The target is general stress protein 26 from Bacilli.

Target sequence: MDALQTAKQILDHSNVGTMATVYKGKPHSRYMTFFHDELTLYTATSKDTDKVDELQNNPYTHILIGYDGDGVGDTYLEILGETTVSDDESMKEKVWNEKLEGWFEGPDDPKLVILKISPQSMRVMNKKGQAPQEVTL

Starting nanobody, numbered sequentially along the chain: EVQLVESGGGLVQAGGSLRLSCVASGIDIEEDIVAWYRQPPGNERDWVATILKDETKYADSVKGRFTVSRDNAKNTLYLQMNSLEPEDTATYYCWDFDVQIWGQGTLVTVSS

Here is the predicted structure of the unmutated complex.
Amino acid sequence: MDALQTAKQILDHSNVGTMATVYKGKPHSRYMTFFHDELTLYTATSKDTDKVDELQNNPYTHILIGYDGDGVGDTYLEILGETTVSDDESMKEKVWNEKLEGWFEGPDDPKLVILKISPQSMRVMNKKGQAPQEVTL
Amino acid sequence: EVQLVESGGGLVQAGGSLRLSCVASGIDIEEDIVAWYRQPPGNERDWVATILKDETKYADSVKGRFTVSRDNAKNTLYLQMNSLEPEDTATYYCWDFDVQIWGQGTLVTVSS
Repeated sequence: MDALQTAKQILDHSNVGTMATVYKGKPHSRYMTFFHDELTLYTATSKDTDKVDELQNNPYTHILIGYDGDGVGDTYLEILGETTVSDDESMKEKVWNEKLEGWFEGPDDPKLVILKISPQSMRVMNKKGQAPQEVTL
Repeated sequence: EVQLVESGGGLVQAGGSLRLSCVASGIDIEEDIVAWYRQPPGNERDWVATILKDETKYADSVKGRFTVSRDNAKNTLYLQMNSLEPEDTATYYCWDFDVQIWGQGTLVTVSS
């Protein structure tokens, strides 16, 4: 199976990953839940968070996704991405559900933002017996 | 492993108090939107309270009686429930919006 197919399988089966941002030249990371369209990743959050402020100052992010803690051969994806902070209503409608109403006033609440991560590079990591494999974007 | 684990549920008489805890493992909830929900027996899961940083919001049914808080050093979300009523009987769940995961729940039973 080639690197592109492996990457799509990882994204189809893994929603939770780490997302690194930069603050004053130092890394800051947290777990996020992602959804994807092809190889573009999306996640939702509040614009009132440190991660959004950091990405507005430096849009580059680094993501690790797919590692389940099983060690050798537990294949995962490494992504270097450029992030756009979006309030696009159609994207916000896709992530909306009534469970969010406690904090946001609705899918068009201006505090609800989508982080769109456009991949600049992507590698399949930790495939048994293989070096990291570049994914053709 | 990424998970949320609720505790502190139990049987309490009407008018009593109870404090629930939700311990996060494998994630840091400090800058996440985290919330309490409850599911009364045979009913849908209802929103109770939410916290982001220092801002809190409450459902009208619990406002003034329940307080949500967070201890970042312990990576723990709390729900202080006072003046409990039989209608507060439910399984209480914590939820992290940013990671979109639920805890397994803790049962609170309020007897009249």

All structures and binding outcomes below are computer predictions, not measurements.

The first mutant combines T56E in CDR2 with F97W and D98F in CDR3. Binder T56 grazes target W103, and binder F97 rests against target A44, T45, L100 and F104. Binder D98 pairs its backbone with target T33, hydrogen-bonds to T45 and forms a salt bridge with K51. The combination is predicted to be damaging, and the starting design remains the baseline. No reliable pose emerges, so contacts cannot explain the loss, although enlarging adjacent CDR3 residues may crowd the interface.

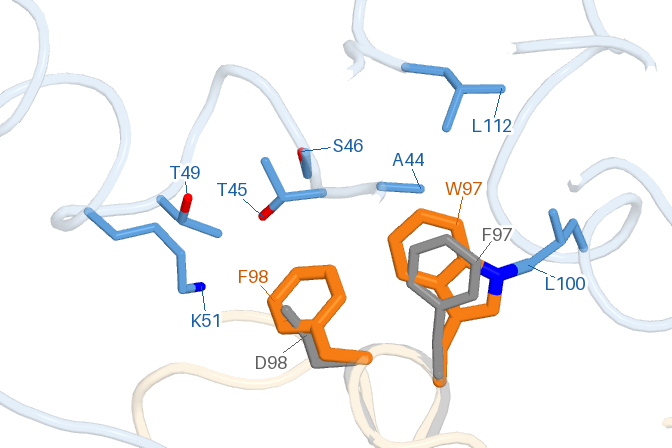
F97W and D98F near target A44, T45, K51 and L100, with old side chains in gray, new ones in orange and target residues in blue. Only one of the repeated predictions is pictured each time, with dashes for its possible hydrogen bonds; the discussion ignores those that don't recur across predictions.

The second mutant carries G26K in CDR1, where glycine lies at the fringe of target Y31, and T50S in CDR2, where threonine packs against target W103. Predicted affinity increases, and both mutations enter the baseline. Binder K26 stays peripheral, while S50 keeps the W103 contact and, along with framework W47, gains a hydrogen bond to the backbone of target G102. Losing a methyl group may let the hydroxyl approach this helix more easily, though neither mutation is tested alone.

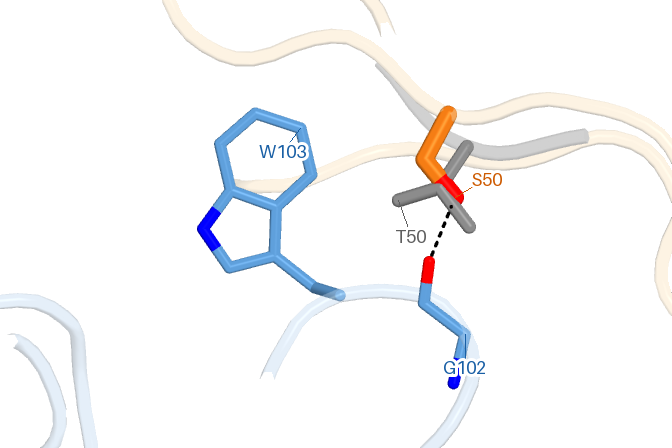
T50S beside target G102 and W103.

D32E in CDR1 and D98F alter aspartates that each form a salt bridge with target K51; binder D98 also contacts target M32, T33 and T45. The pair is predicted to be tolerated, with no clear gain, and is not retained. Both bridges disappear, but binder F98 preserves the backbone pairing with target T33 and packs against M32, T45, S46 and T49. The added packing may offset the lost charge pairs, and D98F alone seems unlikely to explain the first mutant's result.

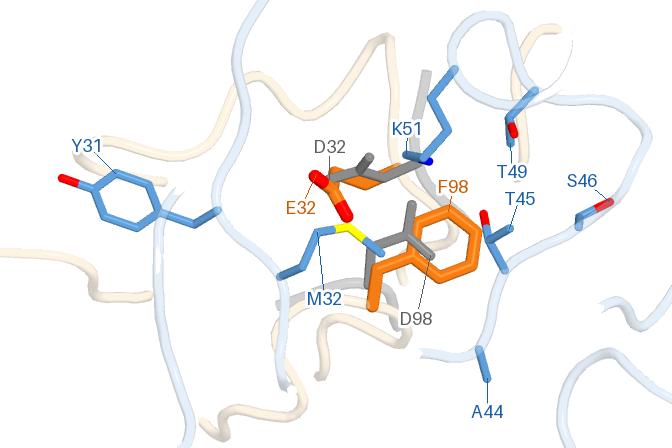
D32E and D98F with target Y31, M32, T45, S46, T49 and K51.

The next mutant restores glycine near target Y31 with K26G and adds K53Q in CDR2. Binder K53 forms a salt bridge with target D50 and a hydrogen bond to the backbone of D48. Predicted affinity decreases, leaving the baseline unchanged. Binder Q53 only brushes these aspartates, and position 26 remains marginal. Removing a positive charge from beside an acidic patch is the likelier cause.

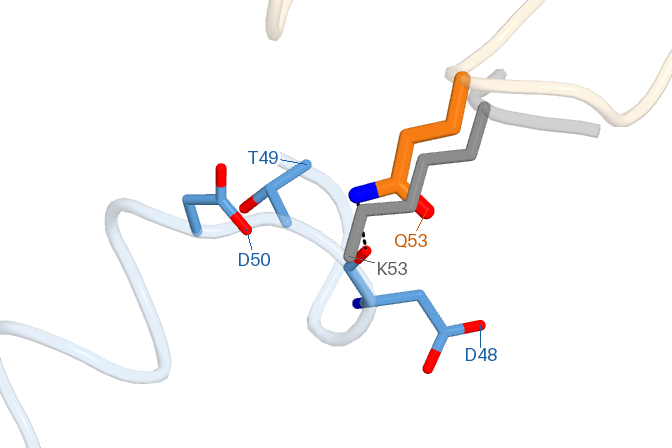
K53Q beside target D48, T49 and D50.

I27Y and I33M in CDR1 are then combined with F97Y. Binder I27 contacts target Y31, binder I33 contacts target W103 and F104, and binder F97 lies against target A44, T45, L100 and F104. This mutant is predicted to be strongly advantageous and becomes the baseline. In a shifted pose, binder Y27 still meets target Y31, and binder M33 extends its reach to target L100. Binder Y97 packs against target T33, K99, L100 and W103, with a backbone hydrogen bond to T33. Flexible methionine and aromatic tyrosine probably fit the hydrophobic surface around L100 and W103 better, but their contributions cannot be separated.

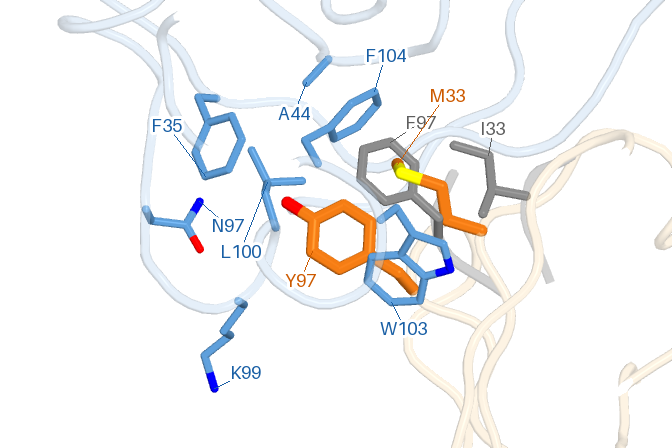
I33M and F97Y among target K99, L100, W103 and F104.

S50L, L52F and Y97W each enlarge a side chain facing target W103. Binder S50 also hydrogen-bonds to target G102, CDR2 residue L52 contacts target S46 and F104, and binder Y97 bonds to target T33. Predicted affinity decreases sharply, and the set is dropped. The pose moves: binder L50 cannot supply the hydrogen bond, F52 turns toward target D48 and T49, and binder W97 leaves T33 and W103 for the region around target A44. The combined bulk appears to displace the nanobody.

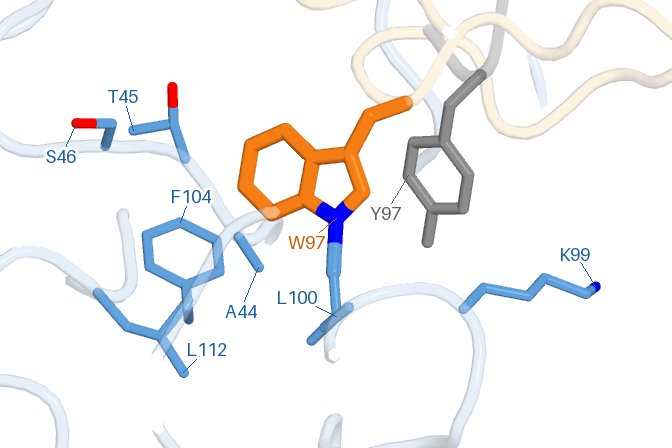
Y97W with target A44, T45, K99, L100 and F104.

L52R replaces the leucine lying against target S46, W103 and F104, while D98E lengthens the residue whose backbone pairs with target T33. Together they are predicted to be highly damaging, so the baseline stands. Binder R52 gains hydrogen bonds to target S46 and the W103 backbone but sits close to target K111, and binder E98 still bonds to T33. Charge repulsion and the cost of burying arginine against aromatic rings may outweigh the new bonds.

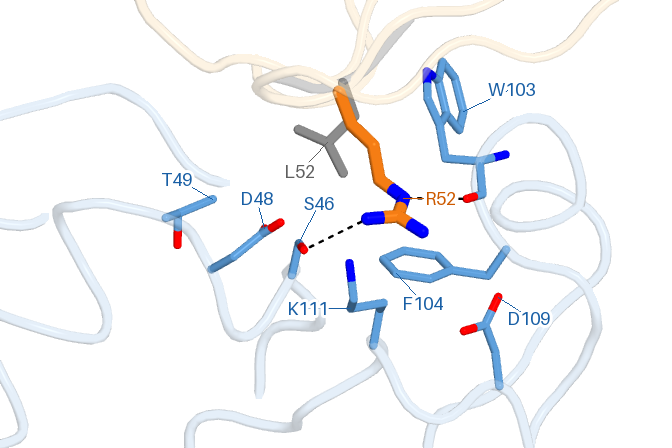
L52R near target S46, W103, F104 and K111.

The same positions are varied with L52S and D98I, again replacing the leucine against target W103 and the aspartate paired with target T33. A large decrease in predicted affinity follows, and neither is kept. The complex cannot be modelled with confidence, so any explanation is tentative. Serine offers little hydrophobic surface, and branched isoleucine might disturb the backbone pairing.

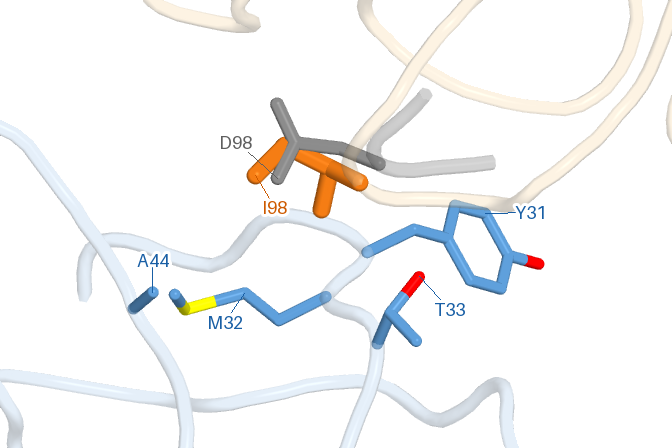
D98I with target Y31, M32, T33 and A44.

W95L and Y97P both lie in CDR3. Binder W95 makes only slight contact with target W103, whereas binder Y97 engages target T33, K99, L100 and W103. The mutant is predicted to be severely damaging and is discarded. The pose changes, with binder L95 against target K99 and binder P97 scarcely reaching K99 and L100. Proline has neither an aromatic ring nor a backbone NH, which plausibly accounts for the lost packing and T33 bond.

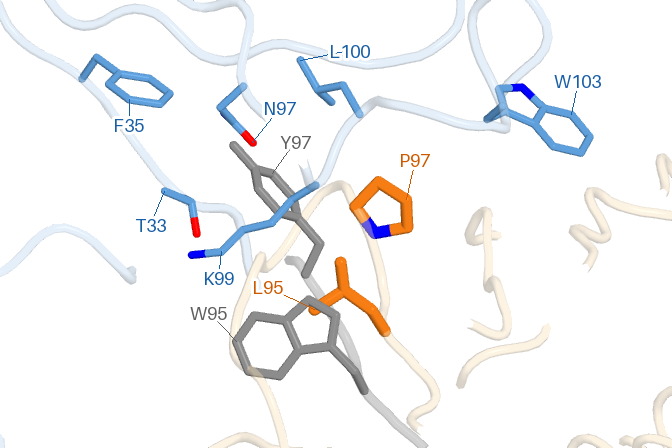
W95L and Y97P near target T33, K99, L100 and W103.

I29L changes a CDR1 residue with no persistent target contact, and V99A trims a CDR3 residue that rests on target Y31. These mutations are predicted to be advantageous and join the baseline. Binder L29 remains off the interface, and A99 still touches Y31, so their own contacts do not explain the gain. Small loop adjustments may be responsible, since binder E30 now hydrogen-bonds to target H28, binder E31 packs against target K51, and binder A35 reaches target W103.

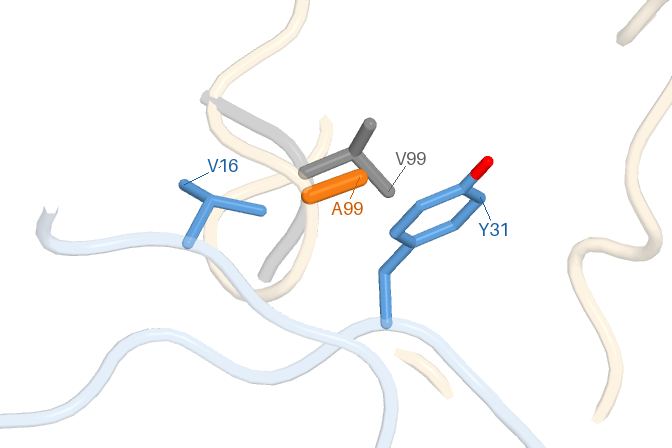
V99A beside target V16 and Y31.

D32L is paired with Y97I. Binder D32 by now has no regular partner, while binder Y97 hydrogen-bonds to target T33 and N97 and packs against target K99, L100 and W103. Predicted affinity decreases steeply, and the baseline is kept. Binder L32 finds no partner either, and in an altered pose I97 loses the hydrogen bonds and only skims target L100, G102 and W103. Hydrophobicity alone seems insufficient at position 97, where tyrosine offers reach and a polar tip.

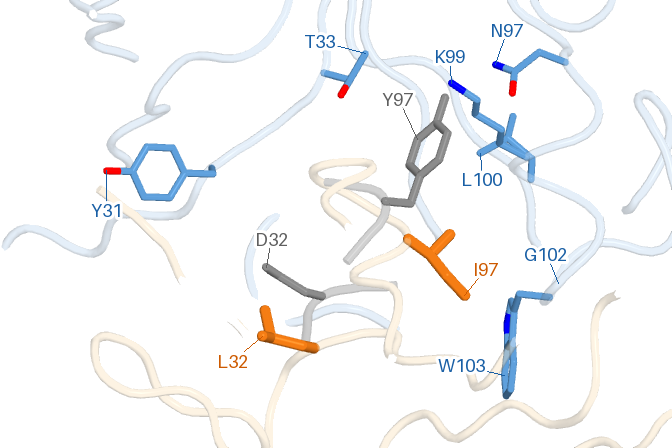
D32L and Y97I with target T33, N97, K99, L100 and W103.

A35I enlarges the CDR1 alanine touching target W103, and S50A removes the hydroxyl bonded to the backbone of target G102. The pair is predicted to be very damaging and is not carried forward. Both new residues still contact W103, but the G102 bond is gone, as are the contacts of binder W95 with W103 and binder K57 with the target F104 backbone. The missing hydroxyl, crowding by isoleucine, or both could be responsible.

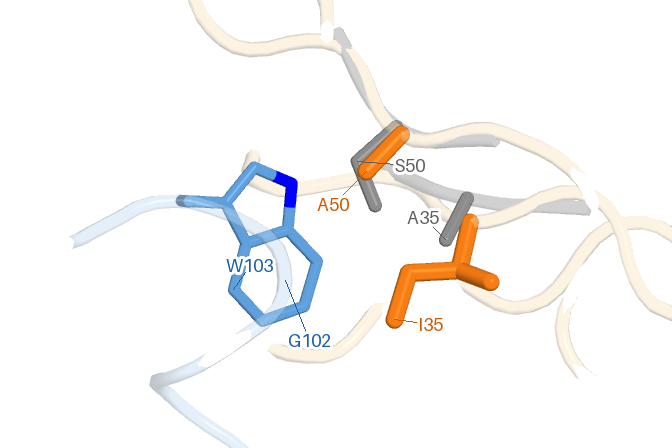
A35I and S50A beside target G102 and W103.

E31G in CDR1 is combined with S50T, which restores the original residue facing target G102 and W103. Binder E31 packs along target T49, D50 and K51, hydrogen-bonds to the backbone of the latter two and forms a salt bridge with K51. Predicted affinity decreases markedly, so both are set aside. No dependable pose is obtained. Because the starting design has a defined pose with threonine at position 50, loss of the glutamate is the stronger suspect, though the reversion may contribute.

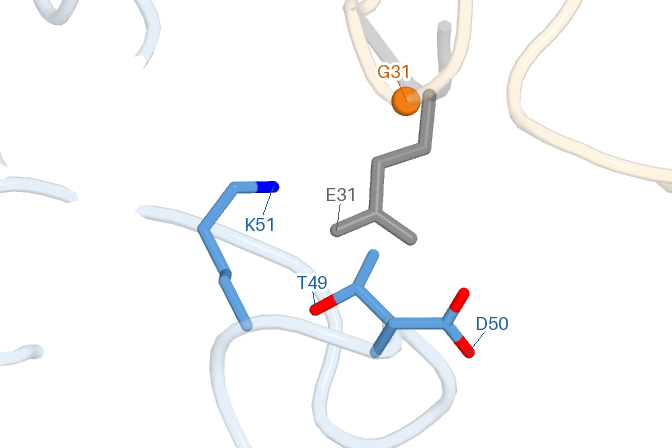
E31G overlaid on the baseline pose, near target T49, D50 and K51.

V34K alters a CDR1 residue that hydrogen-bonds through its backbone to target W103, and S50F replaces the serine bonded to target G102. This combination is predicted to be strongly damaging and leaves the baseline in place. The nanobody repositions, binder K34 loses contact, and F50 touches W103 without the G102 bond. The ring is probably too large for the site, and lysine may disrupt the nanobody's core, into which this position normally points.

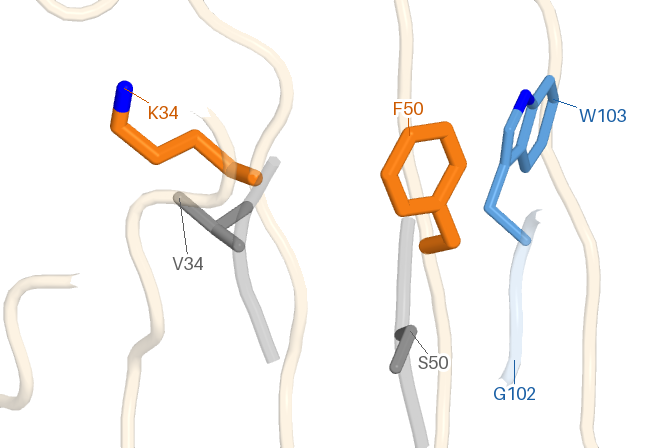
V34K and S50F near target G102 and W103.

A35V adds bulk to the alanine against target W103, while D98P replaces the aspartate that contacts target M32 and pairs with the T33 backbone. Predicted affinity decreases greatly, and neither mutation is adopted. Without a credible pose the cause is uncertain, but proline cannot donate a backbone hydrogen bond, and valine may crowd W103.

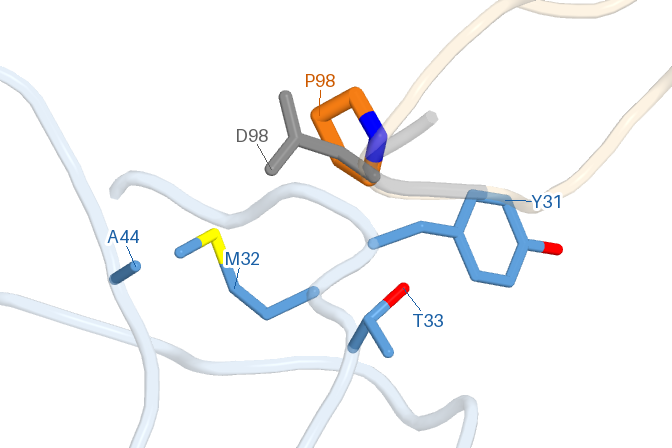
D98P with target Y31, M32, T33 and A44.

The best design overall carries G26K, I27Y, I29L, I33M, T50S, F97Y and V99A. Its interface is modelled with confidence, and its predicted affinity is far higher than that of the starting nanobody.

Final sequence: EVQLVESGGGLVQAGGSLRLSCVASKYDLEEDMVAWYRQPPGNERDWVASILKDETKYADSVKGRFTVSRDNAKNTLYLQMNSLEPEDTATYYCWDYDAQIWGQGTLVTVSS

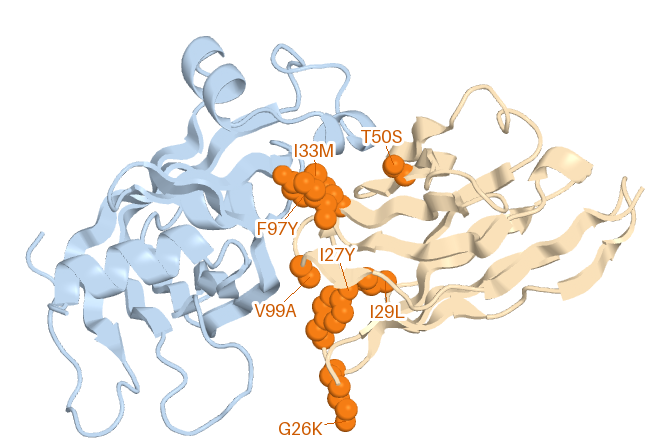
The whole final complex, with the target in pale blue, the binder in pale orange and side chains that differ from the start as orange spheres.

The predictions favor a binder that fits closely around target L100, G102, W103 and F104. The preferred binder residues there are flexible methionine at 33, small alanine at 35, serine at 50 to bond with the G102 backbone, leucine at 52 and tyrosine at 97. Along the target strand from Y31 to T33, they favor tyrosine at binder position 27, alanine at 99, and a residue at 98 that preserves backbone pairing with T33, which appears to matter more than its charge. At the polar edge, binder E31 complements target K51, and binder K53 complements target D50.

The changes to avoid, all inferred from combined mutations, are extra bulk at binder positions 35 and 50, loss of the hydroxyl at 50, and removal of the charges at 31 or 53. The predictions also disfavor lysine at 34, arginine, serine or phenylalanine at 52, tryptophan, isoleucine or proline at 97, and isoleucine or proline at 98.